Target: the ATP synthase epsilon chain from Alphaproteobacteria.

Target sequence: MSDTTNLEIVTPSMVLVSEPVEMVVVPGADGQIGALPRHSKVMSTLDRGIVNIYNDSKISSRVMIDGGIVEINENSVVILAERAEKLDKVNKQILEEKLLDLKAQQNDTDPNISSLAAKNSSFLSAVLENIE

Starting binder: ERPLTPERLQRAFRRLKRFVEGIFRRRPPEGEDYRELERIIEEFDRVDPRDVGRQAALLSELMDLERRLVRAR

Co-folded model of the target and the binder:
């Protein structure tokens, strides 16, 4: 039986991942953090980047995130991300259409709408660059 | 791909709140940032726990505050 830690990746709107994993590598603000079972307690701000999830001694899935924090304890890893997207099972055409809508919203006269659209567009572009 | 329950939103909010309070303990806050933290906390405490949309919005506001604090330092 493989030793595992409980990984959760959540955004304000959804739970993206909730499963036991052998290891997860997260893009911490001061560098990448490898979280294994029985890891000491850490909390850190996260940079935009890819969360690599390991099972069977290899990367089993990848999640792109933008913004947030990670809390690592001895038997759990909780990632609270402002934006997150699974890279393994995305519909590229749907994301491309979403990106076109976001780019149009960047021209909105309401600066709250245009600013948020710019952030979401930037993130979605990065997602598209990282999928096959 | 499951929506957040009120319980998970509250737990996420508490985690982020503790993290931000930790930042303030290491670097005493400037007045506007502390008032914003207090406003977000007070509003979260007043929101109907079943109003998931409002709770999620407040969590997002707290995440924006955390990002600004980290980048300002």
């Amino acid at each position: 039986m493989s030793d595992t830690t409980n990984l959760e990746i959540v955004t304000p709107s959804m739970v993206l991942v909730s499963e036991p994993v052998e290891m997860v590598v997260v893009p911490g603000a001061d560098g990448q953090i490898g979280a294994l079972p029985r890891h000491s307690k850490v909390m850190s701000t996260l940079d935009r980047g890819i969360v690599n999830i390991y099972n069977d001694s290899k990367i089993s899935s990848r999640v792109m995130i933008d913004g947030g924090i990670v809390e690592i304890n001895e038997n759990s890893v909780v990632i609270l991300a402002e934006r997150a997207e699974k890279l393994d099972k995305v519909n590229k055409q749907i994301l491309e259409e979403k990106l076109l809508d976001l780019k149009a919203q960047q021209n909105d006269t309401d600066p709250n709408i245009s600013s948020l659209a710019a952030k979401n567009s930037s993130f979605l572009s990065a997602v598209l660059e990282n999928i096959e | 791909e499951r929506p957040l329950t009120p319980e998970r939103l509250q737990r996420a909010f508490r985690r982020l709140k503790r993290f931000v309070e930790g930042i303030f303990r290491r670097r005493p806050p400037e007045g506007e940032d502390y008032r914003e933290l207090e406003r977000i906390i007070e509003e979260f405490d007043r929101v109907d726990p079943r109003d998931v949309g409002r709770q999620a919005a407040l969590l997002s506001e707290l995440m924006d505050l955390e990002r600004r604090l980290v980048r300002a330092r």

Nothing here is measured: all structures and effects on binding are computed predictions.

## Mutant 1

Our model estimates that P3I, R8H and R67K together diminish binding relative to the starting design, our baseline. Binder Arg8, in helix 1, forms a salt bridge with target Glu8; the shorter, mostly uncharged histidine keeps only the packing on target Val15. In helix 3, Lys67 retains arginine's bridge to target Glu82 but loses the one to Asp66. Ile3 gives up proline's faint contacts, and neighbouring Leu4 leaves target Val10 and Val15. Any of these losses could contribute.

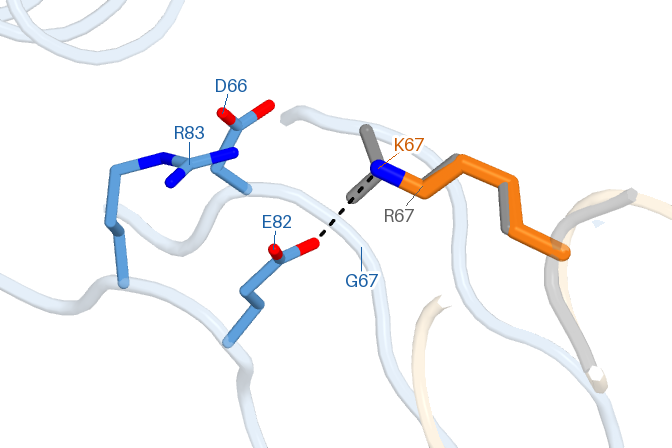
R67K near target Asp66, Glu82 and Arg83, with the old side chain gray, the new one orange and target residues blue. Throughout, dashed lines are the polar contacts of just the one model drawn; the description keeps to bonds found in a majority of the models.

## Mutant 2

For binding to the target, the combination of L9H, L59V and E66V is predicted to be highly detrimental. The binder adopts a different pose. Binder Leu59 covers target Pro12 and Leu80, whereas the smaller valine lands on Met43. Val66 cannot make glutamate's hydrogen bond to target Thr45 and moves from Ile69 to Leu80. His9 loses leucine's slight touch on target Pro12. The two helix 3 mutations plausibly remove anchors that position the binder.

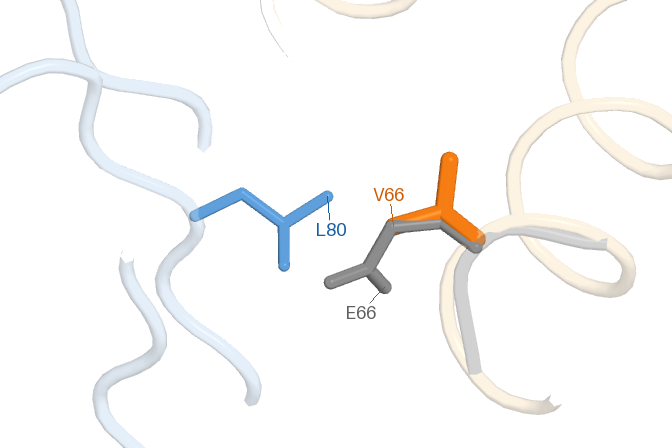
E66V beside target Leu80, with the old binder superposed on the new pose.

## Mutant 3

Predicted affinity (R67Y): no real departure from the baseline. Binder Arg67 bridges to target Asp66 and Glu82, while tyrosine makes no lasting contact. Those bridges seem to add little overall, perhaps because arginine also sits near the positive charge of target Arg83. We keep Arg67.

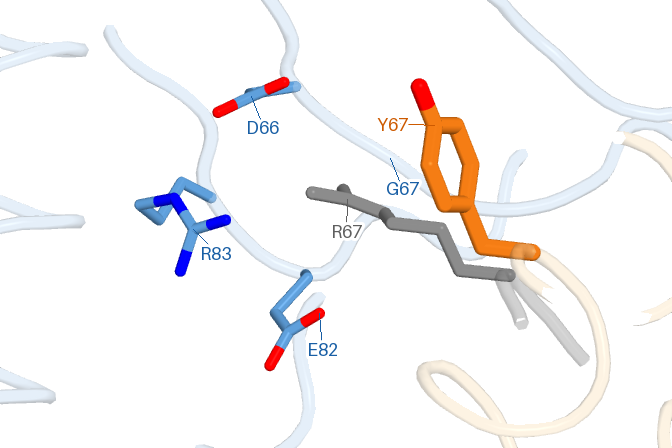
R67Y near target Asp66, Glu82 and Arg83.

## Mutant 4

Once E1L and A56F are introduced, the binder is expected to bind far more weakly. No reliable pose emerges. In the baseline, Glu1 hydrogen-bonds to target Val15 through its backbone, which leucine could also do. Binder Ala56 lies against target Pro12, so crowding by a phenyl ring is the likelier problem, though neither mutation is tested alone.

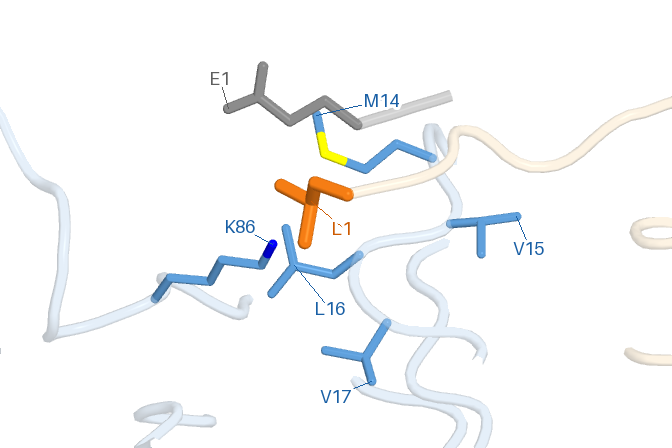
E1L near target Met14, Val15 and Lys86, with the mutant superposed on the baseline pose.

## Mutant 5

Our model estimates that R15Y sharply diminishes binding. Binder Arg15 reaches from helix 1 to pair with target Glu71 and pack on Val78. With tyrosine, the complex has no dependable arrangement. The rigid ring may fit poorly here, although this mutant cannot separate shape from loss of charge.

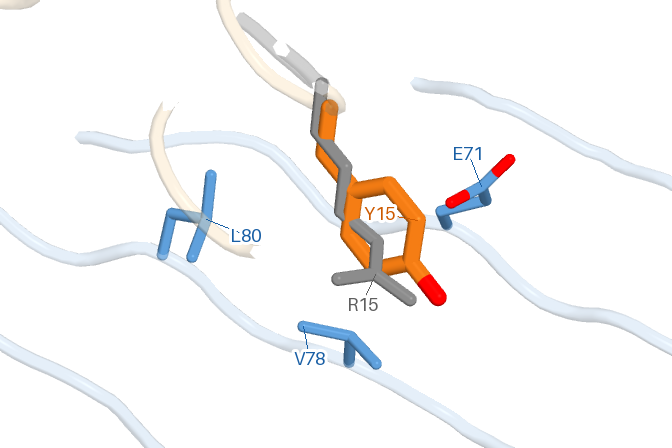
R15Y near target Glu71, Val78 and Leu80.

## Mutant 6

For binding to the target, A56M with M63Y is computed to be severely detrimental. Binder Ala56 and Met63 both rest on target Pro12, and Met63 also covers Leu80, Ala81 and Glu82. The mutant's placement is too uncertain to assign contacts. Enlarging both side chains probably overfills this closely packed face of helix 3.

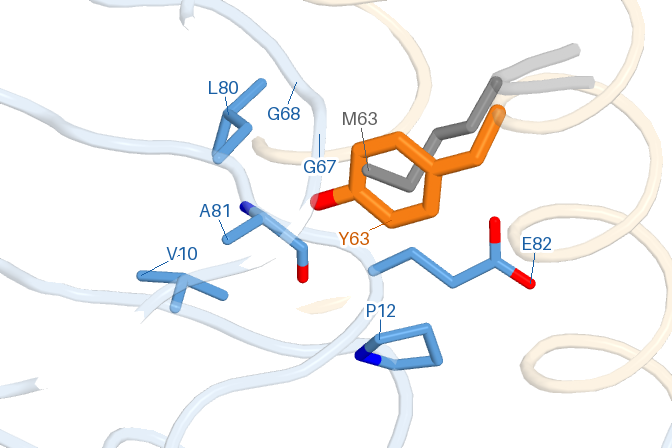
M63Y among target Pro12, Leu80, Ala81 and Glu82.

## Mutant 7

Predicted affinity (L9P): a steep decline from the baseline. Binder Leu9 only grazes target Pro12, yet the mutant has no trustworthy pose. Proline lacks the amide hydrogen used in helical hydrogen bonds, so it likely distorts helix 1, which presents several interface residues.

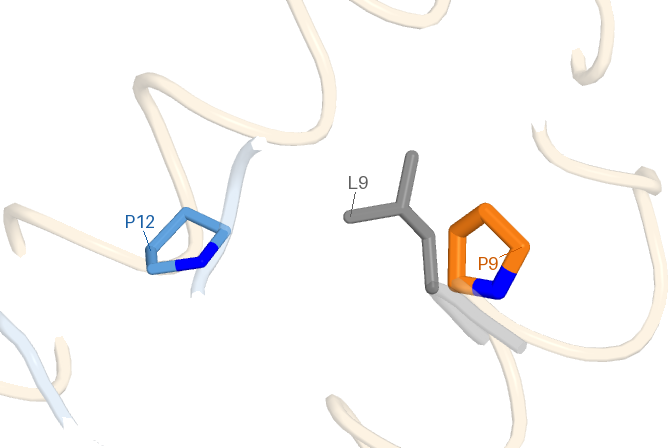
L9P near target Pro12, with the mutant superposed on the baseline pose.

## Mutant 8

Once M63L is introduced, the design is predicted to become a tighter binder. Leucine keeps methionine's packing on target Pro12, Leu80 and Glu82 but not Ala81, and binder Arg15 gains packing against target Glu71. The contacts alone do not explain the gain. Leucine is less flexible and suits helices, so it may fill this largely nonpolar site at a lower entropic cost. M63L enters the baseline.

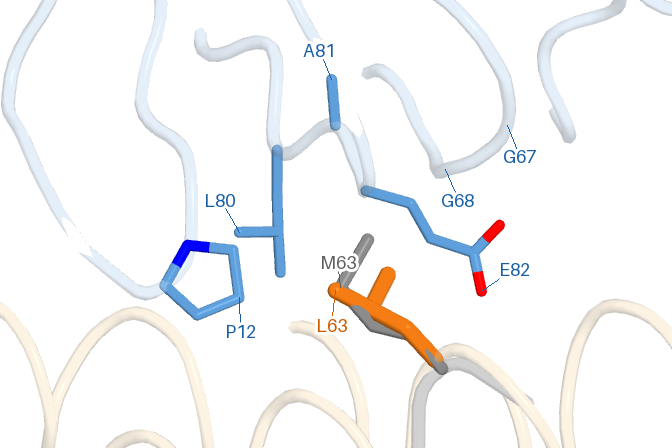
M63L among target Pro12, Leu80, Ala81 and Glu82.

## Mutant 9

Our model estimates that F19L, L59M and E66A together greatly diminish binding. Binder Phe19 spreads across target Met43, Ser44, Thr45 and Ile69, while leucine reaches only Met43. Met59 holds target Pro12 but loses Leu80. Ala66 drops the hydrogen bond to target Thr45 and scarcely meets Ile69. Binder Ala12 and Leu16 also lose packing. New hydrogen bonds from binder Leu4 and Ser60 apparently cannot compensate for so much uncovered surface.

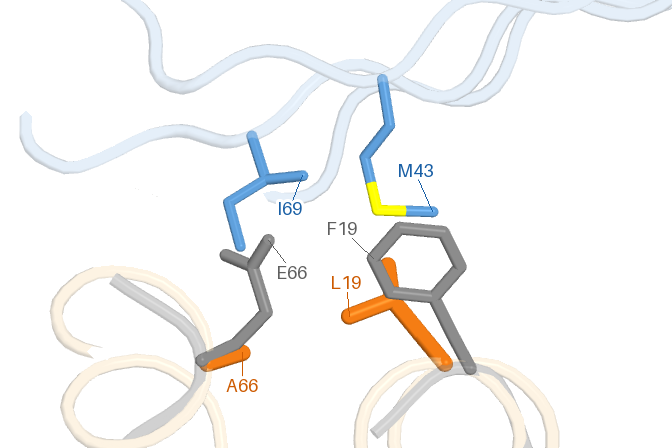
F19L and E66A near target Met43 and Ile69, with the old binder superposed on the new pose.

## Mutant 10

For binding to the target, the set L16M, R67L and R73L is predicted to be strongly detrimental. The pose changes. Met16 keeps leucine's contact with target Ile69 but loses Leu80. Leu67 trades arginine's salt bridges for target Val10, Val78 and Leu80, and Leu73 reaches target Ser13, where arginine had no steady partner. Since mutant 3 tolerates losing those bridges, the added hydrophobic surface may instead be encouraging a poorer docking arrangement.

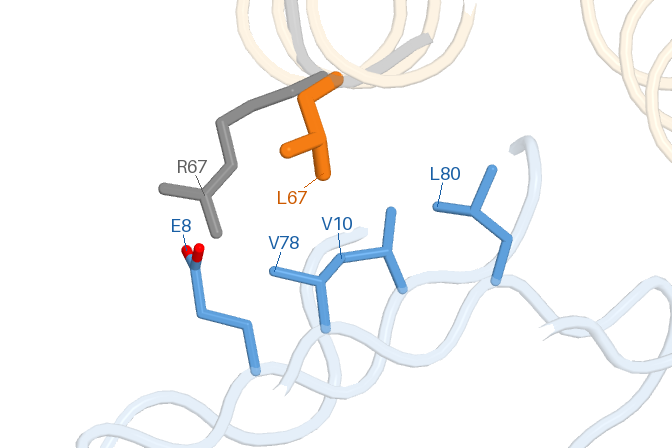
R67L near target Val10, Val78 and Leu80, with the old binder superposed on the new pose.

## Mutant 11

Predicted affinity (L37F, L59F): an improvement over the baseline. Phe59 keeps leucine's packing on target Pro12 and Leu80 and extends to Thr11. Next door, binder Ser60 now packs on target Pro12 and hydrogen-bonds to Glu82, although binder Leu16 leaves target Leu80. A flat ring suits a proline surface, making L59F the more obvious contributor. Position 37, in helix 2, has no steady target contact with either side chain but could act through the fold. Both mutations are carried forward.

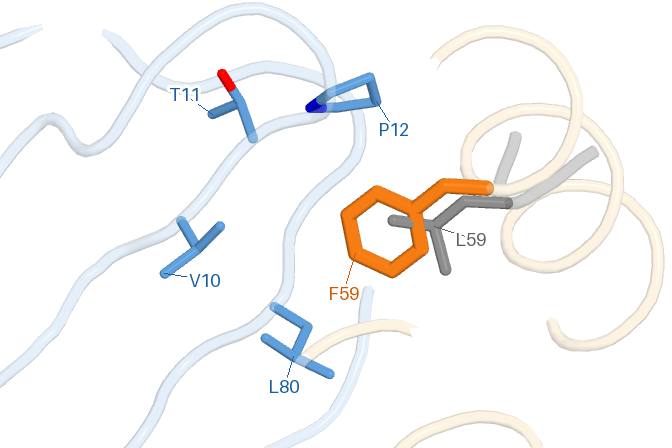
L59F beside target Thr11, Pro12 and Leu80.

## Mutant 12

Once R15L and D48P are introduced, the binder is modelled as neither tighter nor weaker. Leu15 surrenders the salt bridge to target Glu71 but packs on Met43, Glu71, Val78 and Leu80. Loop position 48 stays out of contact. Wider packing may offset the lost charge, suggesting that tyrosine's trouble in mutant 5 is its shape. The baseline is unchanged.

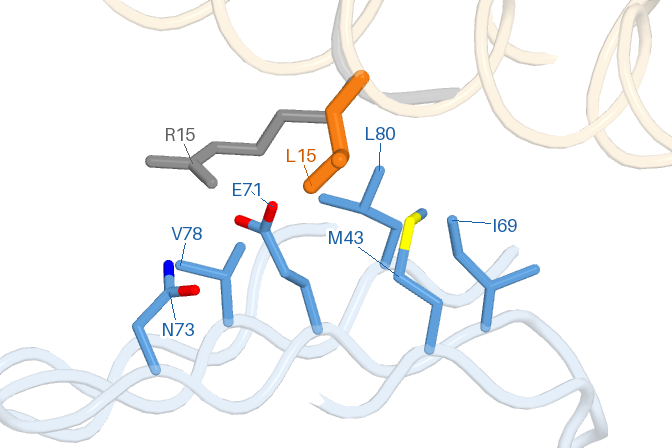
R15L among target Met43, Glu71, Val78 and Leu80.

## Mutant 13

Our model estimates that E1N with L63F diminishes binding. Asn1 keeps its packing on target Met14 and Leu16 and adds a hydrogen bond to Lys86. Phe63 extends leucine's contacts to target Gly68 and Ala81. However, binder Phe59 loses target Leu80, and binder Ser60 loses both Pro12 and its hydrogen bond to Glu82. The larger ring may displace its helix 3 neighbours, at a cost that new contacts do not repay.

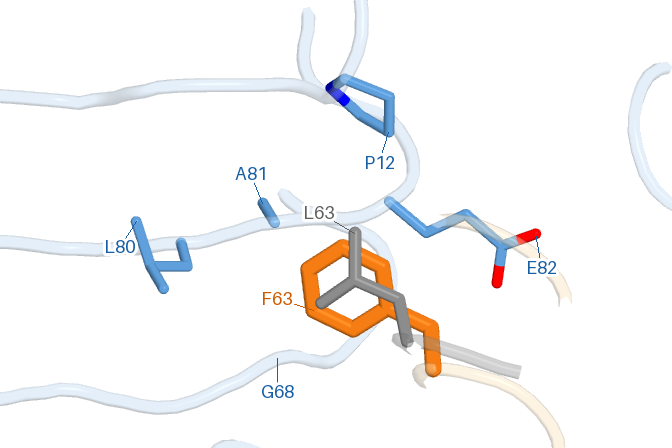
L63F among target Pro12, Gly68, Leu80 and Glu82.

## Mutant 14

For binding to the target, the combination of R15L, E32P and V70A is predicted to be beneficial. Leu15 again exchanges a salt bridge for broader packing, and binder Leu63 picks up target Ala81. Ala70 touches target Thr45 as valine does, while position 32, in helix 2, makes no steady contact. The same gains accompany a neutral result in mutant 12, so contacts do not explain the difference. Alanine may stabilise helix 3, or proline may stiffen the fold. All three mutations join the baseline.

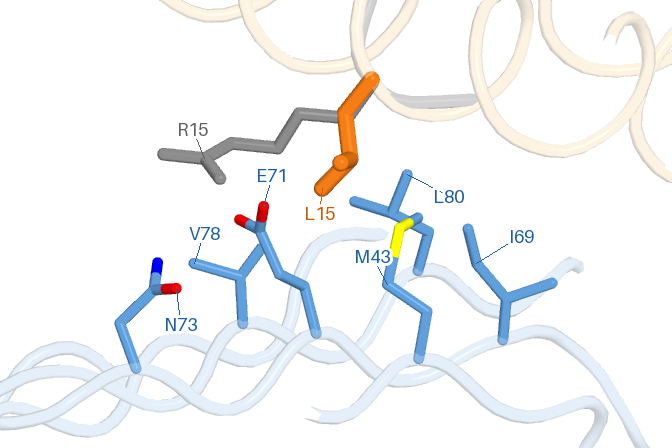
R15L beside target Met43, Glu71, Val78 and Leu80.

## Mutant 15

Predicted affinity (L4M, A12E): essentially level with the baseline. Met4 swaps leucine's contact with target Pro12 for Val10 and adds a backbone hydrogen bond to Ser13. Glu12 still packs on target Leu80, as alanine does, but brings a negative charge near target Glu8. Binder Arg2 loses its hydrogen bond to target Ser18. Small gains and losses may cancel, and neither mutation is kept.

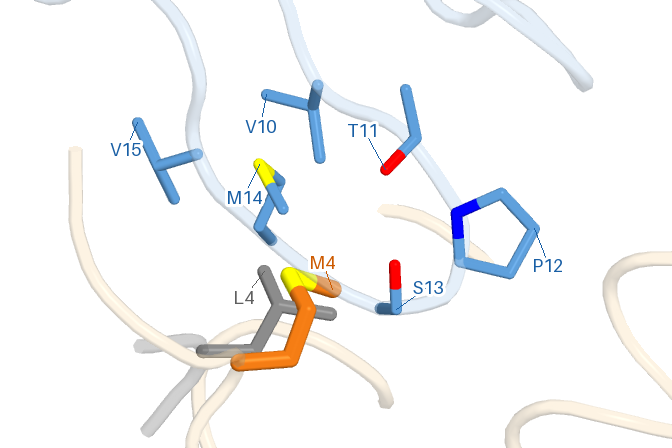
L4M near target Val10, Pro12, Ser13 and Met14.

## Mutant 16

Once E1V, L16I and F19I are introduced, the design is expected to become a much weaker binder. It cannot be placed with confidence. In the baseline, Glu1 packs on target Met14 and Leu16, while binder Leu16 and Phe19 share target Ile69. Isoleucine branches close to the backbone, suits helices less than leucine and lacks phenylalanine's breadth, so the two helix 1 mutations probably undermine that shared patch.

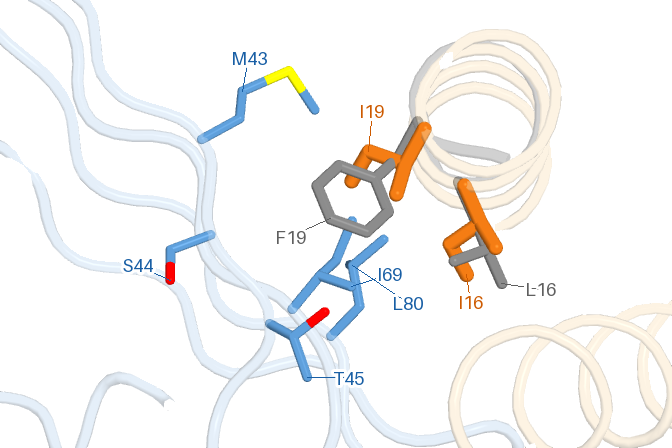
F19I and L16I near target Met43, Thr45 and Ile69, with the mutant superposed on the baseline pose.

## Mutant 17

Our model estimates that F19R greatly diminishes binding. Binder Phe19's packing on target Met43, Ser44, Thr45 and Ile69 gives way to an unresolved pose. That uncharged patch offers arginine no acidic partner. This single mutation supports Phe19 as an anchor, consistent with mutants 9 and 16.

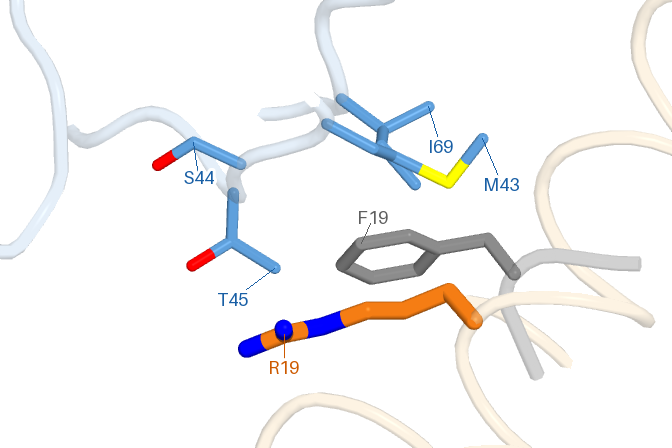
F19R near target Met43, Ser44, Thr45 and Ile69.

## What the predictions favor

The best design is mutant 14, carrying R15L, E32P, L37F, L59F, M63L and V70A. Its interface is confidently modelled, and it is predicted to bind far better than the start.

Final binder: ERPLTPERLQRAFRLLKRFVEGIFRRRPPEGPDYREFERIIEEFDRVDPRDVGRQAALFSELLDLERRLARAR

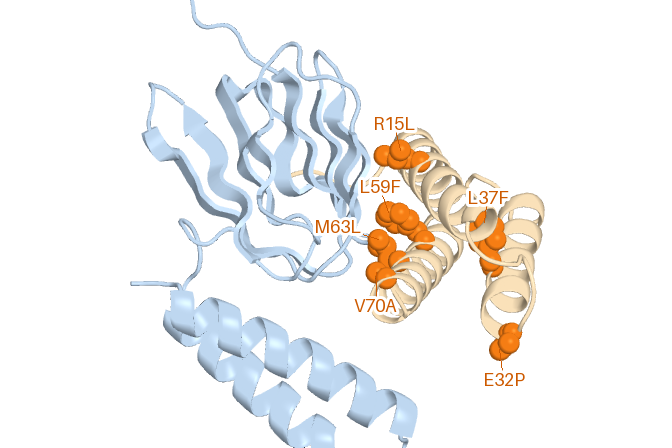
The final complex, with the target pale blue, the binder pale orange and side chains that differ from the start as orange spheres.

The predictions favor well-fitted hydrophobic packing on two target patches. Over Pro12 and Leu80, helix 3 does best with phenylalanine at 59 and leucine at 63, beside small Ala56 and a Ser60 that hydrogen-bonds to target Glu82. Over Met43, Thr45 and Ile69, the preferred arrangement has aromatic Phe19 supported by Leu16, with Glu66 hydrogen-bonding to target Thr45.

Charge appears more negotiable. Binder position 15 accepts arginine or leucine, and in the final design Arg18 pairs with target Glu71. Arg67's salt bridges seem dispensable, while Arg8's bridge to target Glu8 is worth keeping, though never tested alone.

The predictions argue against proline at binder position 9, tyrosine at 15 and arginine at 19. With less certainty, because the mutations come in groups, they also disfavor aliphatic side chains at 19, bulk at 56, aromatic rings at 63, and trimming positions 59 and 66.